# Nanobody variants against a Flavobacteriaceae histidine kinase

The target is a histidine kinase from Flavobacteriaceae.

Target sequence: MTEQPNLSYIHQLSGGDKNFEEKLLIVLKHELPEEITQYRKNLKKKEFDAASSNIHKIKHKISILGLEKSYKVAEAYEDELREGNDDRAREFEEILRTMLAFIQQT

Starting nanobody sequence: QVQLQESGGGLVQPGGSLRLSCAASGFTFSDYAMYWVRQAPEKGLEWVSTISLSGRYIYYKDSVKGRFTVSRDNAKNTLYLQMNSLKPEDAAQYYCATELRLFGRVGLYRGQGTQVTVSS

Structure prediction before any mutation:
């Protein structure tokens, strides 16, 4: 079974308060696309330290969406980019597309 | 060590004002959205305000909108809540909070809180 983004952690964090849950999701919906845009811009320019910093923020959102395997990929990629290694860029891009599709539907 | 420390609570009369502060340490404050939540004795935890990591997106519970203003200073690792036109129903323990991943788990982390009391 391929892991899927989900709202289990958001439900847990909100303690059942639907208004709070909605506000957590809205902030994520605004912040994640902007962070992905900055990551893609920095990666295209081969600004690998900046791209690694973008991943640091994005992986927090990966975690909030319950994507634990993807979080480990993001951790490794963050470290690899700081060393100039972008070999995981395609794999990471698939994670980003999955997250974007999920937040658009939600 | 992650720490959130609220301050600025006190006793005010209805219609009065207070400014709460939240000092953050042990994590990169500017990478996280921040929340104000409150708890009164006969109520569960109640969300008050949300501010995004850059301060660009700000949301309020309807009952405080227009009276409360959330802000942040990322250079000082500090979150603020300006509370004006305070009402008795605003009396509560106020907490700043954020969602962090520690020890492989995401959780909502909050400080010890600061008490706001509104009485004649």
């Amino acid at each position: 079974m391929t892991e899927q983004p989900n709202l289990s952690y958001i439900h847990q964090l909100s303690g059942g308060d639907k208004n709070f849950e909605e506000k957590l999701l809205i902030v994520l919906k605004h912040e994640l696309p902007e962070e992905i845009t900055q990551y893609r811009k920095n990666l295209k320019k081969k600004e690998f330290d900046a791209a690694s910093s973008n991943i640091h923020k994005i992986k927090h959102k990966i975690s909030i969406l319950g994507l634990e395997k993807s979080y480990k990929v993001a951790e490794a990629y963050e470290d690899e980019l700081r060393e100039g290694n972008d070999d995981r860029a395609r794999e990471f891009e698939e994670i980003l597309r999955t997250m974007l599709a999920f937040i658009q539907q939600t | 060590q992650v720490q959130l420390q609220e301050s600025g609570g006190g006793l005010v009369q209805p219609g009065g004002s207070l400014r709460l502060s939240c000092a953050a340490s042990g994590f990169t404050f500017s990478d996280y959205a921040m929340y104000w939540v409150r708890q009164a004795p006969e109520k569960g935890l109640e969300w008050v305000s949300t501010i995004s990591l850059s301060g660009r997106y700000i949301y309020y519970k309807d009952s405080v909108k227009g009276r409360f203003t959330v802000s942040r200073d990322n250079a000082k690792n500090t979150l603020y809540l300006q509370m004006n036109s305070l009402k008795p129903e605003d009396a509560a323990q106020y907490y700043c909070a954020t969602e962090l991943r520690l020890f492989g788990r995401v959780g909502l982390y909050r400080g010890q809180g600061t008490q706001v009391t509104v009485s004649s």

All structures and outcomes here are computed, not measured, with each effect judged at the interface of a predicted complex.

## The three CDRs against the target helices

With asparagine in place of the binder's Tyr57, in CDR2, predicted affinity falls sharply. The tyrosine lies against target His30 and Glu34 and hydrogen-bonds to the glutamate. The variant cannot be placed reliably on the target, so what the asparagine does is unknown. The starting design remains the incumbent.

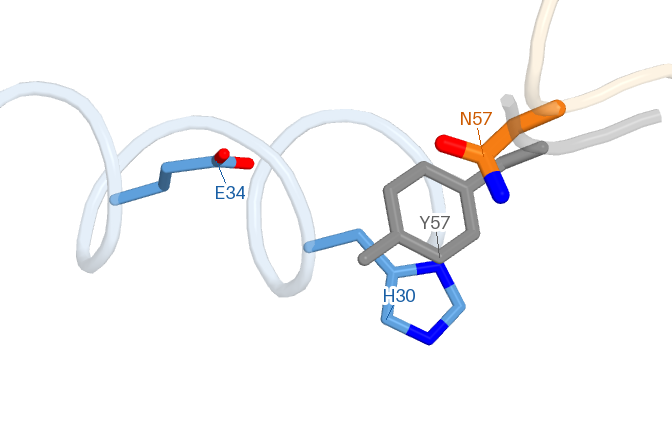
Asparagine (orange) in place of Tyr57 (gray), with target His30 and Glu34 in blue. Dashes in these pictures mark polar contacts in a single prediction; the text goes by what most predictions agree on, which may be fewer bonds.

Glycine in place of Asp31 and asparagine in place of Tyr32, both in CDR1, leave predicted affinity about level. The salt bridge from Asp31 to target Lys57 disappears, while Asn32 takes over the tyrosine's contact with target His60. Binder Thr28 gains a hydrogen bond to target His56, which may offset the loss. Neither replacement is kept.

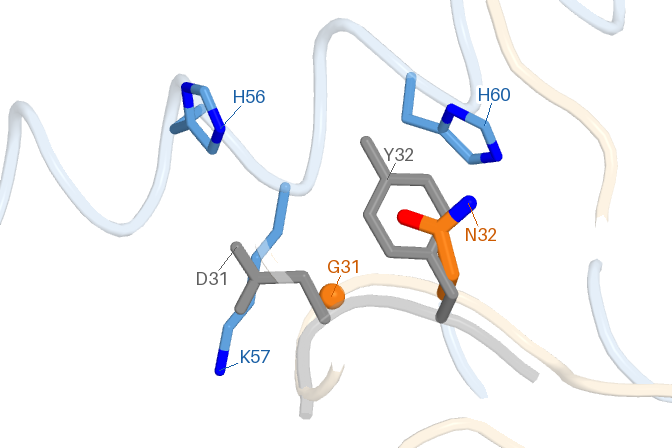
Glycine and asparagine in place of Asp31 and Tyr32, near target His56, Lys57 and His60.

Isoleucine in place of Glu99, in CDR3, is predicted to improve binding. The glutamate sits against target Leu13 and Ile64, nonpolar neighbors that offer a charge little compensation for losing water. Isoleucine keeps both contacts and the backbone hydrogen bond to target His60, and also reaches target Leu24. A better hydrophobic match is the likely reason, although binder Thr50 also gains contact with target Val27. This variant becomes the incumbent.

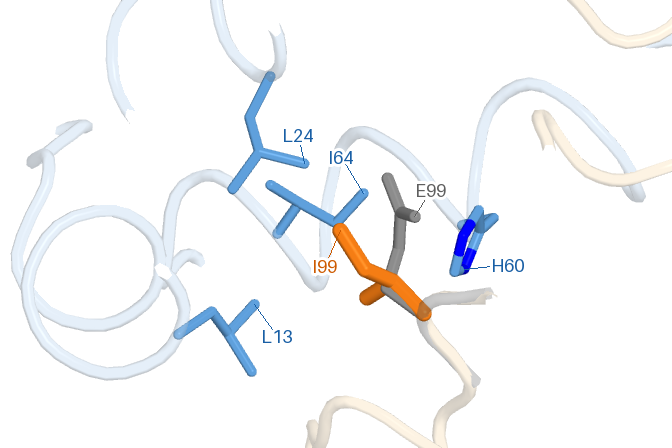
Isoleucine in place of Glu99, among target Leu13, Leu24, His60 and Ile64.

Serine in place of Ala33, in CDR1, makes no appreciable difference to predicted binding. Alanine only grazes target Val27 and Glu31, whereas the serine hydroxyl hydrogen-bonds to Glu31. Such a bond may do little more than replace those both groups would make with water. The incumbent keeps its alanine.

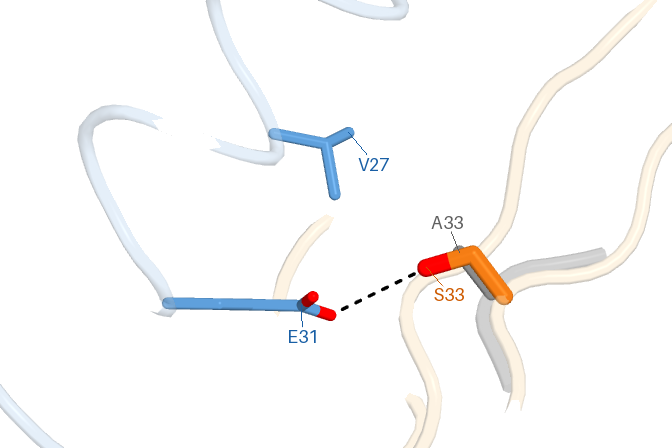
Serine in place of Ala33, beside target Val27 and Glu31.

With arginine in place of Val106, in CDR3, predicted affinity falls steeply. Valine rests against target Tyr9 and Ser63. A long, charged side chain may be hard to accommodate there, but the variant's modelled position is too uncertain to confirm this. The replacement is dropped.

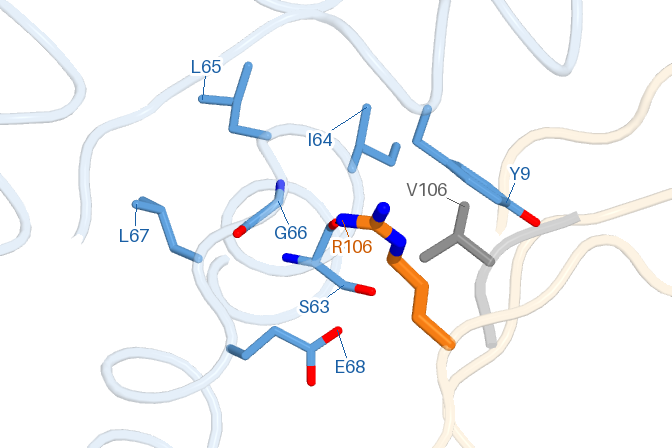
Arginine in place of Val106, with target Tyr9 and the stretch from Ser63 to Glu68.

Histidine in place of Tyr59 in CDR2, combined with tyrosine in place of Arg101 in CDR3, is predicted to impair binding severely. His59 still touches target Ile26 and Val27 but lacks the hydrogen bond to target His30. Tyr101 lies against target Glu68, Tyr71 and Lys72, giving up the arginine's salt bridge to Glu68 and hydrogen bond to target Ser63. The whole binder also shifts, shedding several contacts elsewhere. The damage cannot be assigned to either replacement, and the incumbent stands.

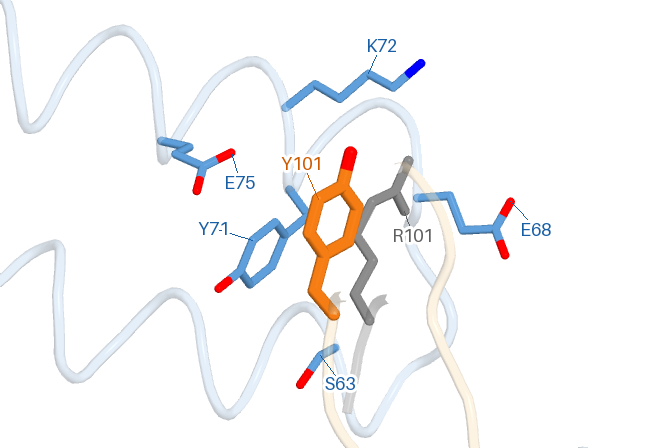
Tyrosine in place of Arg101, with the old binder overlaid on the new pose, near target Ser63, Glu68, Tyr71 and Lys72.

Predicted affinity holds steady with leucine in place of Tyr32 and histidine in place of Tyr59. Leucine preserves the contact with target His60. His59 meets target Lys23 and Ile26 and again makes no hydrogen bond to target His30. That bond thus seems dispensable here, which casts suspicion on the loss of Arg101 in the previous variant. The pair is not carried forward.

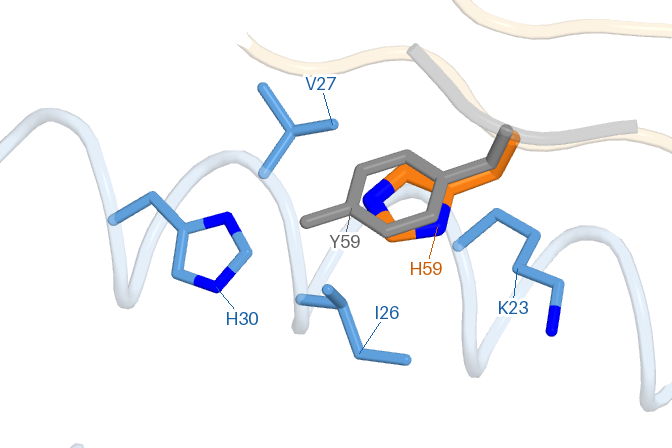
Histidine in place of Tyr59, alongside target Lys23, Ile26, Val27 and His30.

## CDR3 and the surface around target Ile64 and Glu68

Leucine in place of Ile99 leaves predicted binding essentially unchanged. It keeps the contacts with target Leu24 and Ile64 and the backbone bond to target His60, but no longer reaches target Leu13. Binder Val106 meanwhile picks up Ile64. This hydrophobic patch appears to accept either isomer, and isoleucine stays.

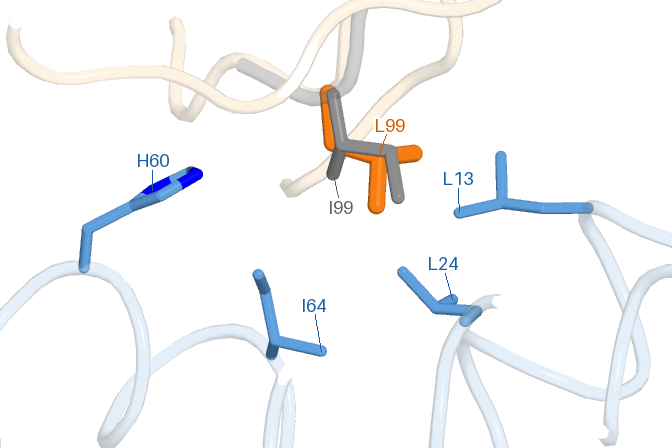
Leucine in place of Ile99, among target Leu13, Leu24, His60 and Ile64.

Lysine in place of Tyr57, together with asparagine in place of Arg101, brings a large fall in predicted affinity. Lysine hardly reaches target His30 and Glu34, forming no salt bridge despite its complementary charge. Asparagine retains the hydrogen bond to target Ser63 but, being short and neutral, loses the salt bridge to target Glu68 and the contact with target Tyr71. Binder Leu108 also parts from target Phe20. Either replacement could be responsible, and both are set aside.

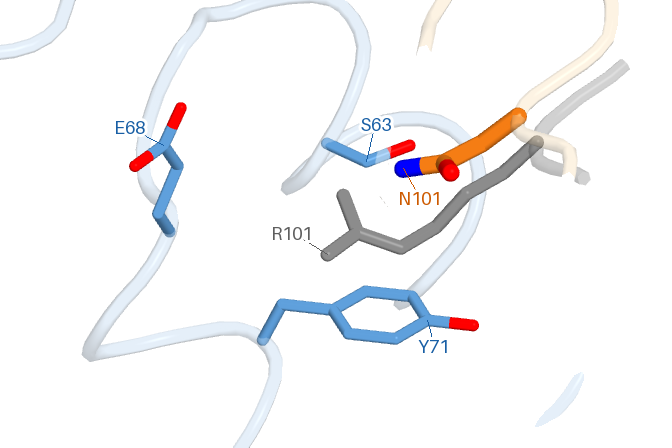
Asparagine in place of Arg101, with target Ser63, Glu68 and Tyr71.

On its own, phenylalanine in place of Arg101 is predicted to impair binding. The ring touches target Ser63 and Tyr71 but can supply neither the hydrogen bond to Ser63 nor the salt bridge to target Glu68. Binder Val37, Thr50 and Ser52 lose contacts too. Arginine's polar interactions apparently outweigh any repulsion from nearby target Lys72, and it remains in the incumbent.

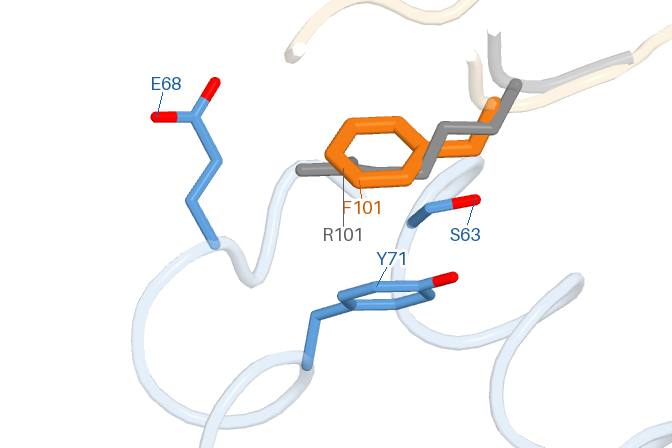
Phenylalanine in place of Arg101, beside target Ser63, Glu68 and Tyr71.

With tyrosine in place of Ile99, predicted affinity falls a long way. Tyrosine contacts the same target residues, Leu13, Leu24 and Ile64, but the backbone hydrogen bond to target His60 is gone. Glutamate, isoleucine and leucine all allow that bond, so the bulky ring plausibly pushes the backbone out of position. Ile99 is retained.

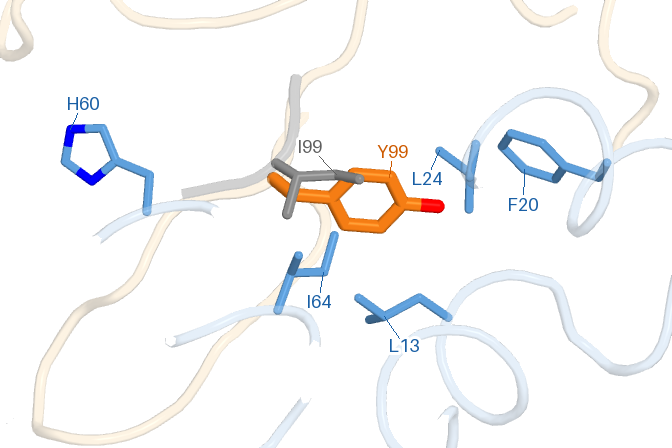
Tyrosine in place of Ile99, with target Leu13, Phe20, Leu24, His60 and Ile64.

A variant with leucine in place of Tyr59 and methionine in place of Val106 is predicted to impair binding. Leu59 holds on to target Ile26 but loses target Val27 and His30, hydrogen bond included. Methionine adds target Ile64 to the contacts valine makes. The smaller footprint at position 59 is a plausible cause, although neither replacement is tested alone. The incumbent is unchanged.

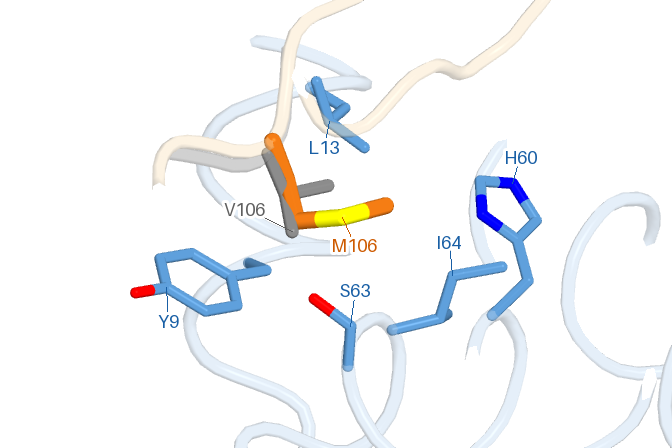
Methionine in place of Val106, near target Tyr9, Leu13, Ser63 and Ile64.

## CDR1, CDR2 and the target histidines

Predicted affinity falls sharply with leucine in place of Ala33 and arginine in place of Tyr59. In the incumbent, the alanine just brushes target Val27 and Glu31, and the tyrosine covers target Ile26, Val27 and His30. Crowding at position 33 or a charge against nonpolar residues at 59 could be at fault, but the variant yields no dependable structure to show which. Both replacements are dropped.

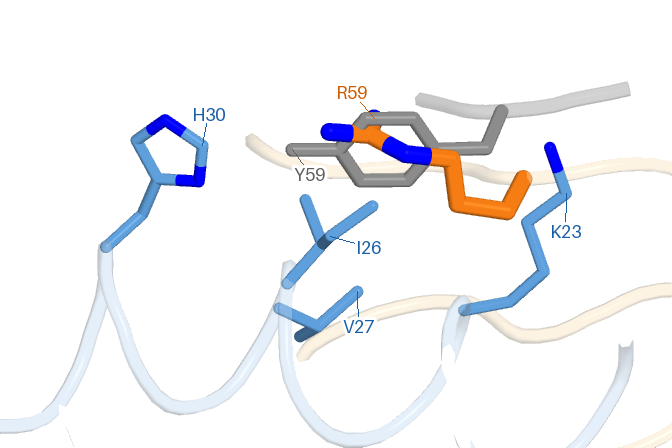
Arginine in place of Tyr59, with target Lys23, Ile26, Val27 and His30.

Histidine in place of Tyr32 has little effect on predicted affinity. It rests against target His60, as tyrosine, asparagine and leucine all do at this position. The contact seems to demand no particular chemistry, and the incumbent keeps its tyrosine.

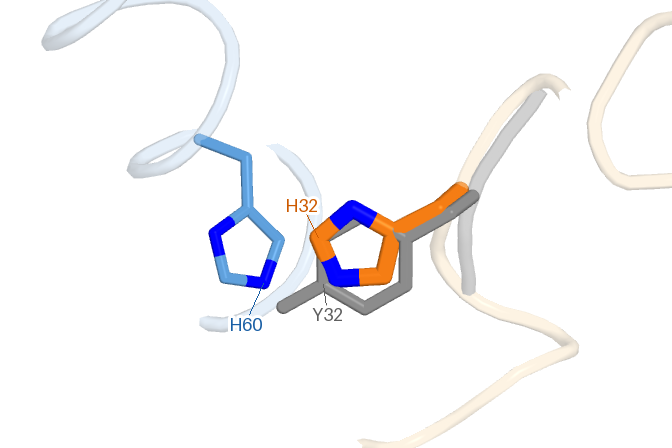
Histidine in place of Tyr32, next to target His60.

With serine in place of Tyr57, predicted binding stays about the same. Serine touches target His30 and hydrogen-bonds to it, while target Glu34 loses both its bond to the tyrosine and its salt bridge to binder Arg56. A ring is therefore not essential here. The new bond may compensate, though the contacts do not explain why asparagine fares so much worse. Tyr57 stays.

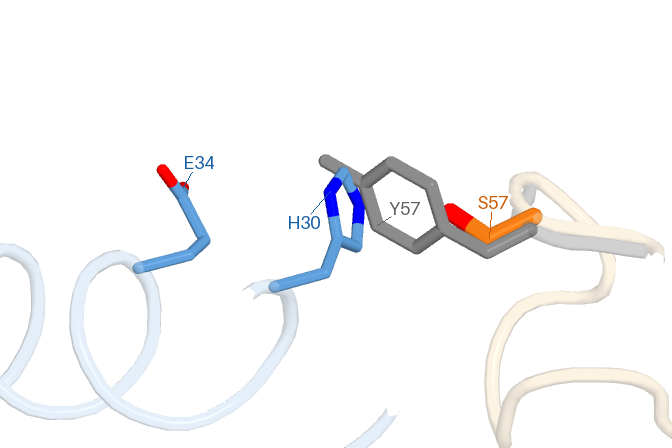
Serine in place of Tyr57, beside target His30 and Glu34.

## From target Phe20 and Tyr9 across to Lys57

Tyrosine in place of Leu108, in CDR3, is predicted to impair binding greatly. It keeps leucine's contact with target Phe20 and adds target Leu13. However, binder Tyr35, Val37 and Thr50 lose their respective contacts with target Leu24, Phe20 and Val27. The larger side chain may act as a wedge, loosening the packing around it. The incumbent keeps Leu108.

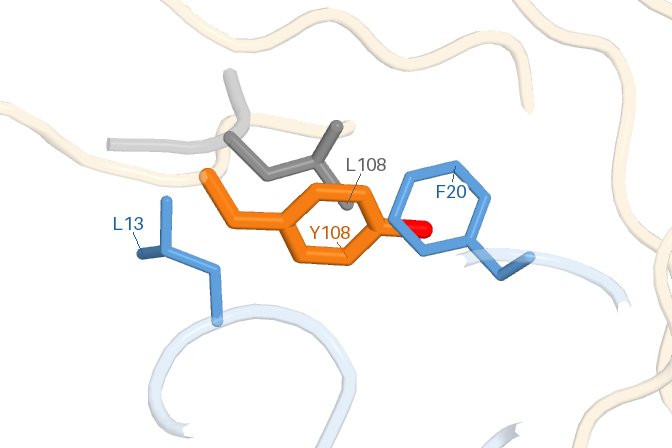
Tyrosine in place of Leu108, with target Leu13 and Phe20.

With leucine in place of Val106, predicted affinity rises. Leucine maintains the contacts with target Tyr9 and Ser63 and extends to target Ile64. The extra carbon probably buries more hydrophobic surface, enough to outweigh contacts lost by binder Val37 and Thr50. Methionine also reaches Ile64, but its own effect is obscured by the accompanying replacement at position 59. The variant carrying Ile99 and Leu106 becomes the incumbent.

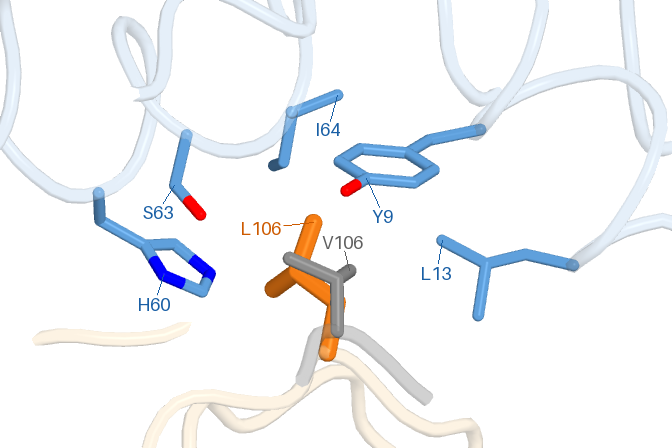
Leucine in place of Val106, near target Tyr9, Leu13, Ser63 and Ile64.

Tyrosine in place of Asp31 and serine in place of Ala33 are together predicted to improve binding. Tyr31 trades the salt bridge to target Lys57 for packing against both that lysine and target His56. Ser33 only skims target Val27 and Glu31, this time without a hydrogen bond, and binder Tyr57 gains a contact with Glu31 as binder Ser52 loses one. Serine alone is neutral on the earlier incumbent, which hints that the broad ring matters more, but no variant isolates it. Both replacements are kept.

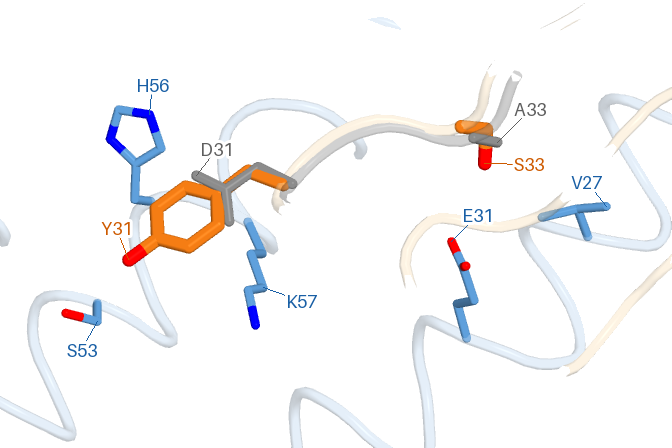
Tyrosine and serine in place of Asp31 and Ala33, with target Val27, Glu31, His56 and Lys57.

## The interface as a whole

The best design in the series carries Tyr31, Ser33, Ile99 and Leu106. Its predicted affinity is far above that of the start, and its interface is modelled with confidence.

Final nanobody sequence: QVQLQESGGGLVQPGGSLRLSCAASGFTFSYYSMYWVRQAPEKGLEWVSTISLSGRYIYYKDSVKGRFTVSRDNAKNTLYLQMNSLKPEDAAQYYCATILRLFGRLGLYRGQGTQVTVSS

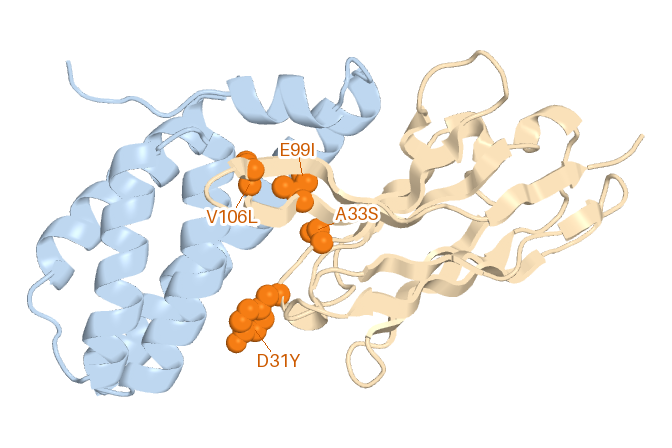
The whole final complex, with the target pale blue, the binder pale orange and side chains that differ from the start as orange spheres.

The predictions favor medium-sized aliphatic side chains where CDR3 meets the target's hydrophobic surface. Isoleucine or leucine at binder position 99 suits target Leu24 and Ile64 while preserving the backbone bond to target His60. Leucine at 106 spans target Tyr9, Leu13, Ser63 and Ile64, and leucine at 108 joins binder Tyr35 and Trp47 around target Phe20. Beside this patch, arginine is favored at 101, where it pairs with target Glu68 and hydrogen-bonds to target Ser63.

In CDR2, tyrosines at 57 and 59 cover the target helix from Lys23 to Glu34, although serine at 57 is tolerated, as is histidine at 59 in one pairing. In CDR1, the models prefer Tyr31 together with Ser33, and position 32 accepts varied side chains.

The predictions argue against a charge at 99 or 106, tyrosine at 99 or 108, asparagine at 57 and giving up Arg101. Lysine at 57, leucine at 33, and leucine or arginine at 59 are also suspect, though seen only in pairs. Overall, the target is predicted to reward side chains that fill its nonpolar surface without displacing the hydrogen bonds and salt bridges alongside.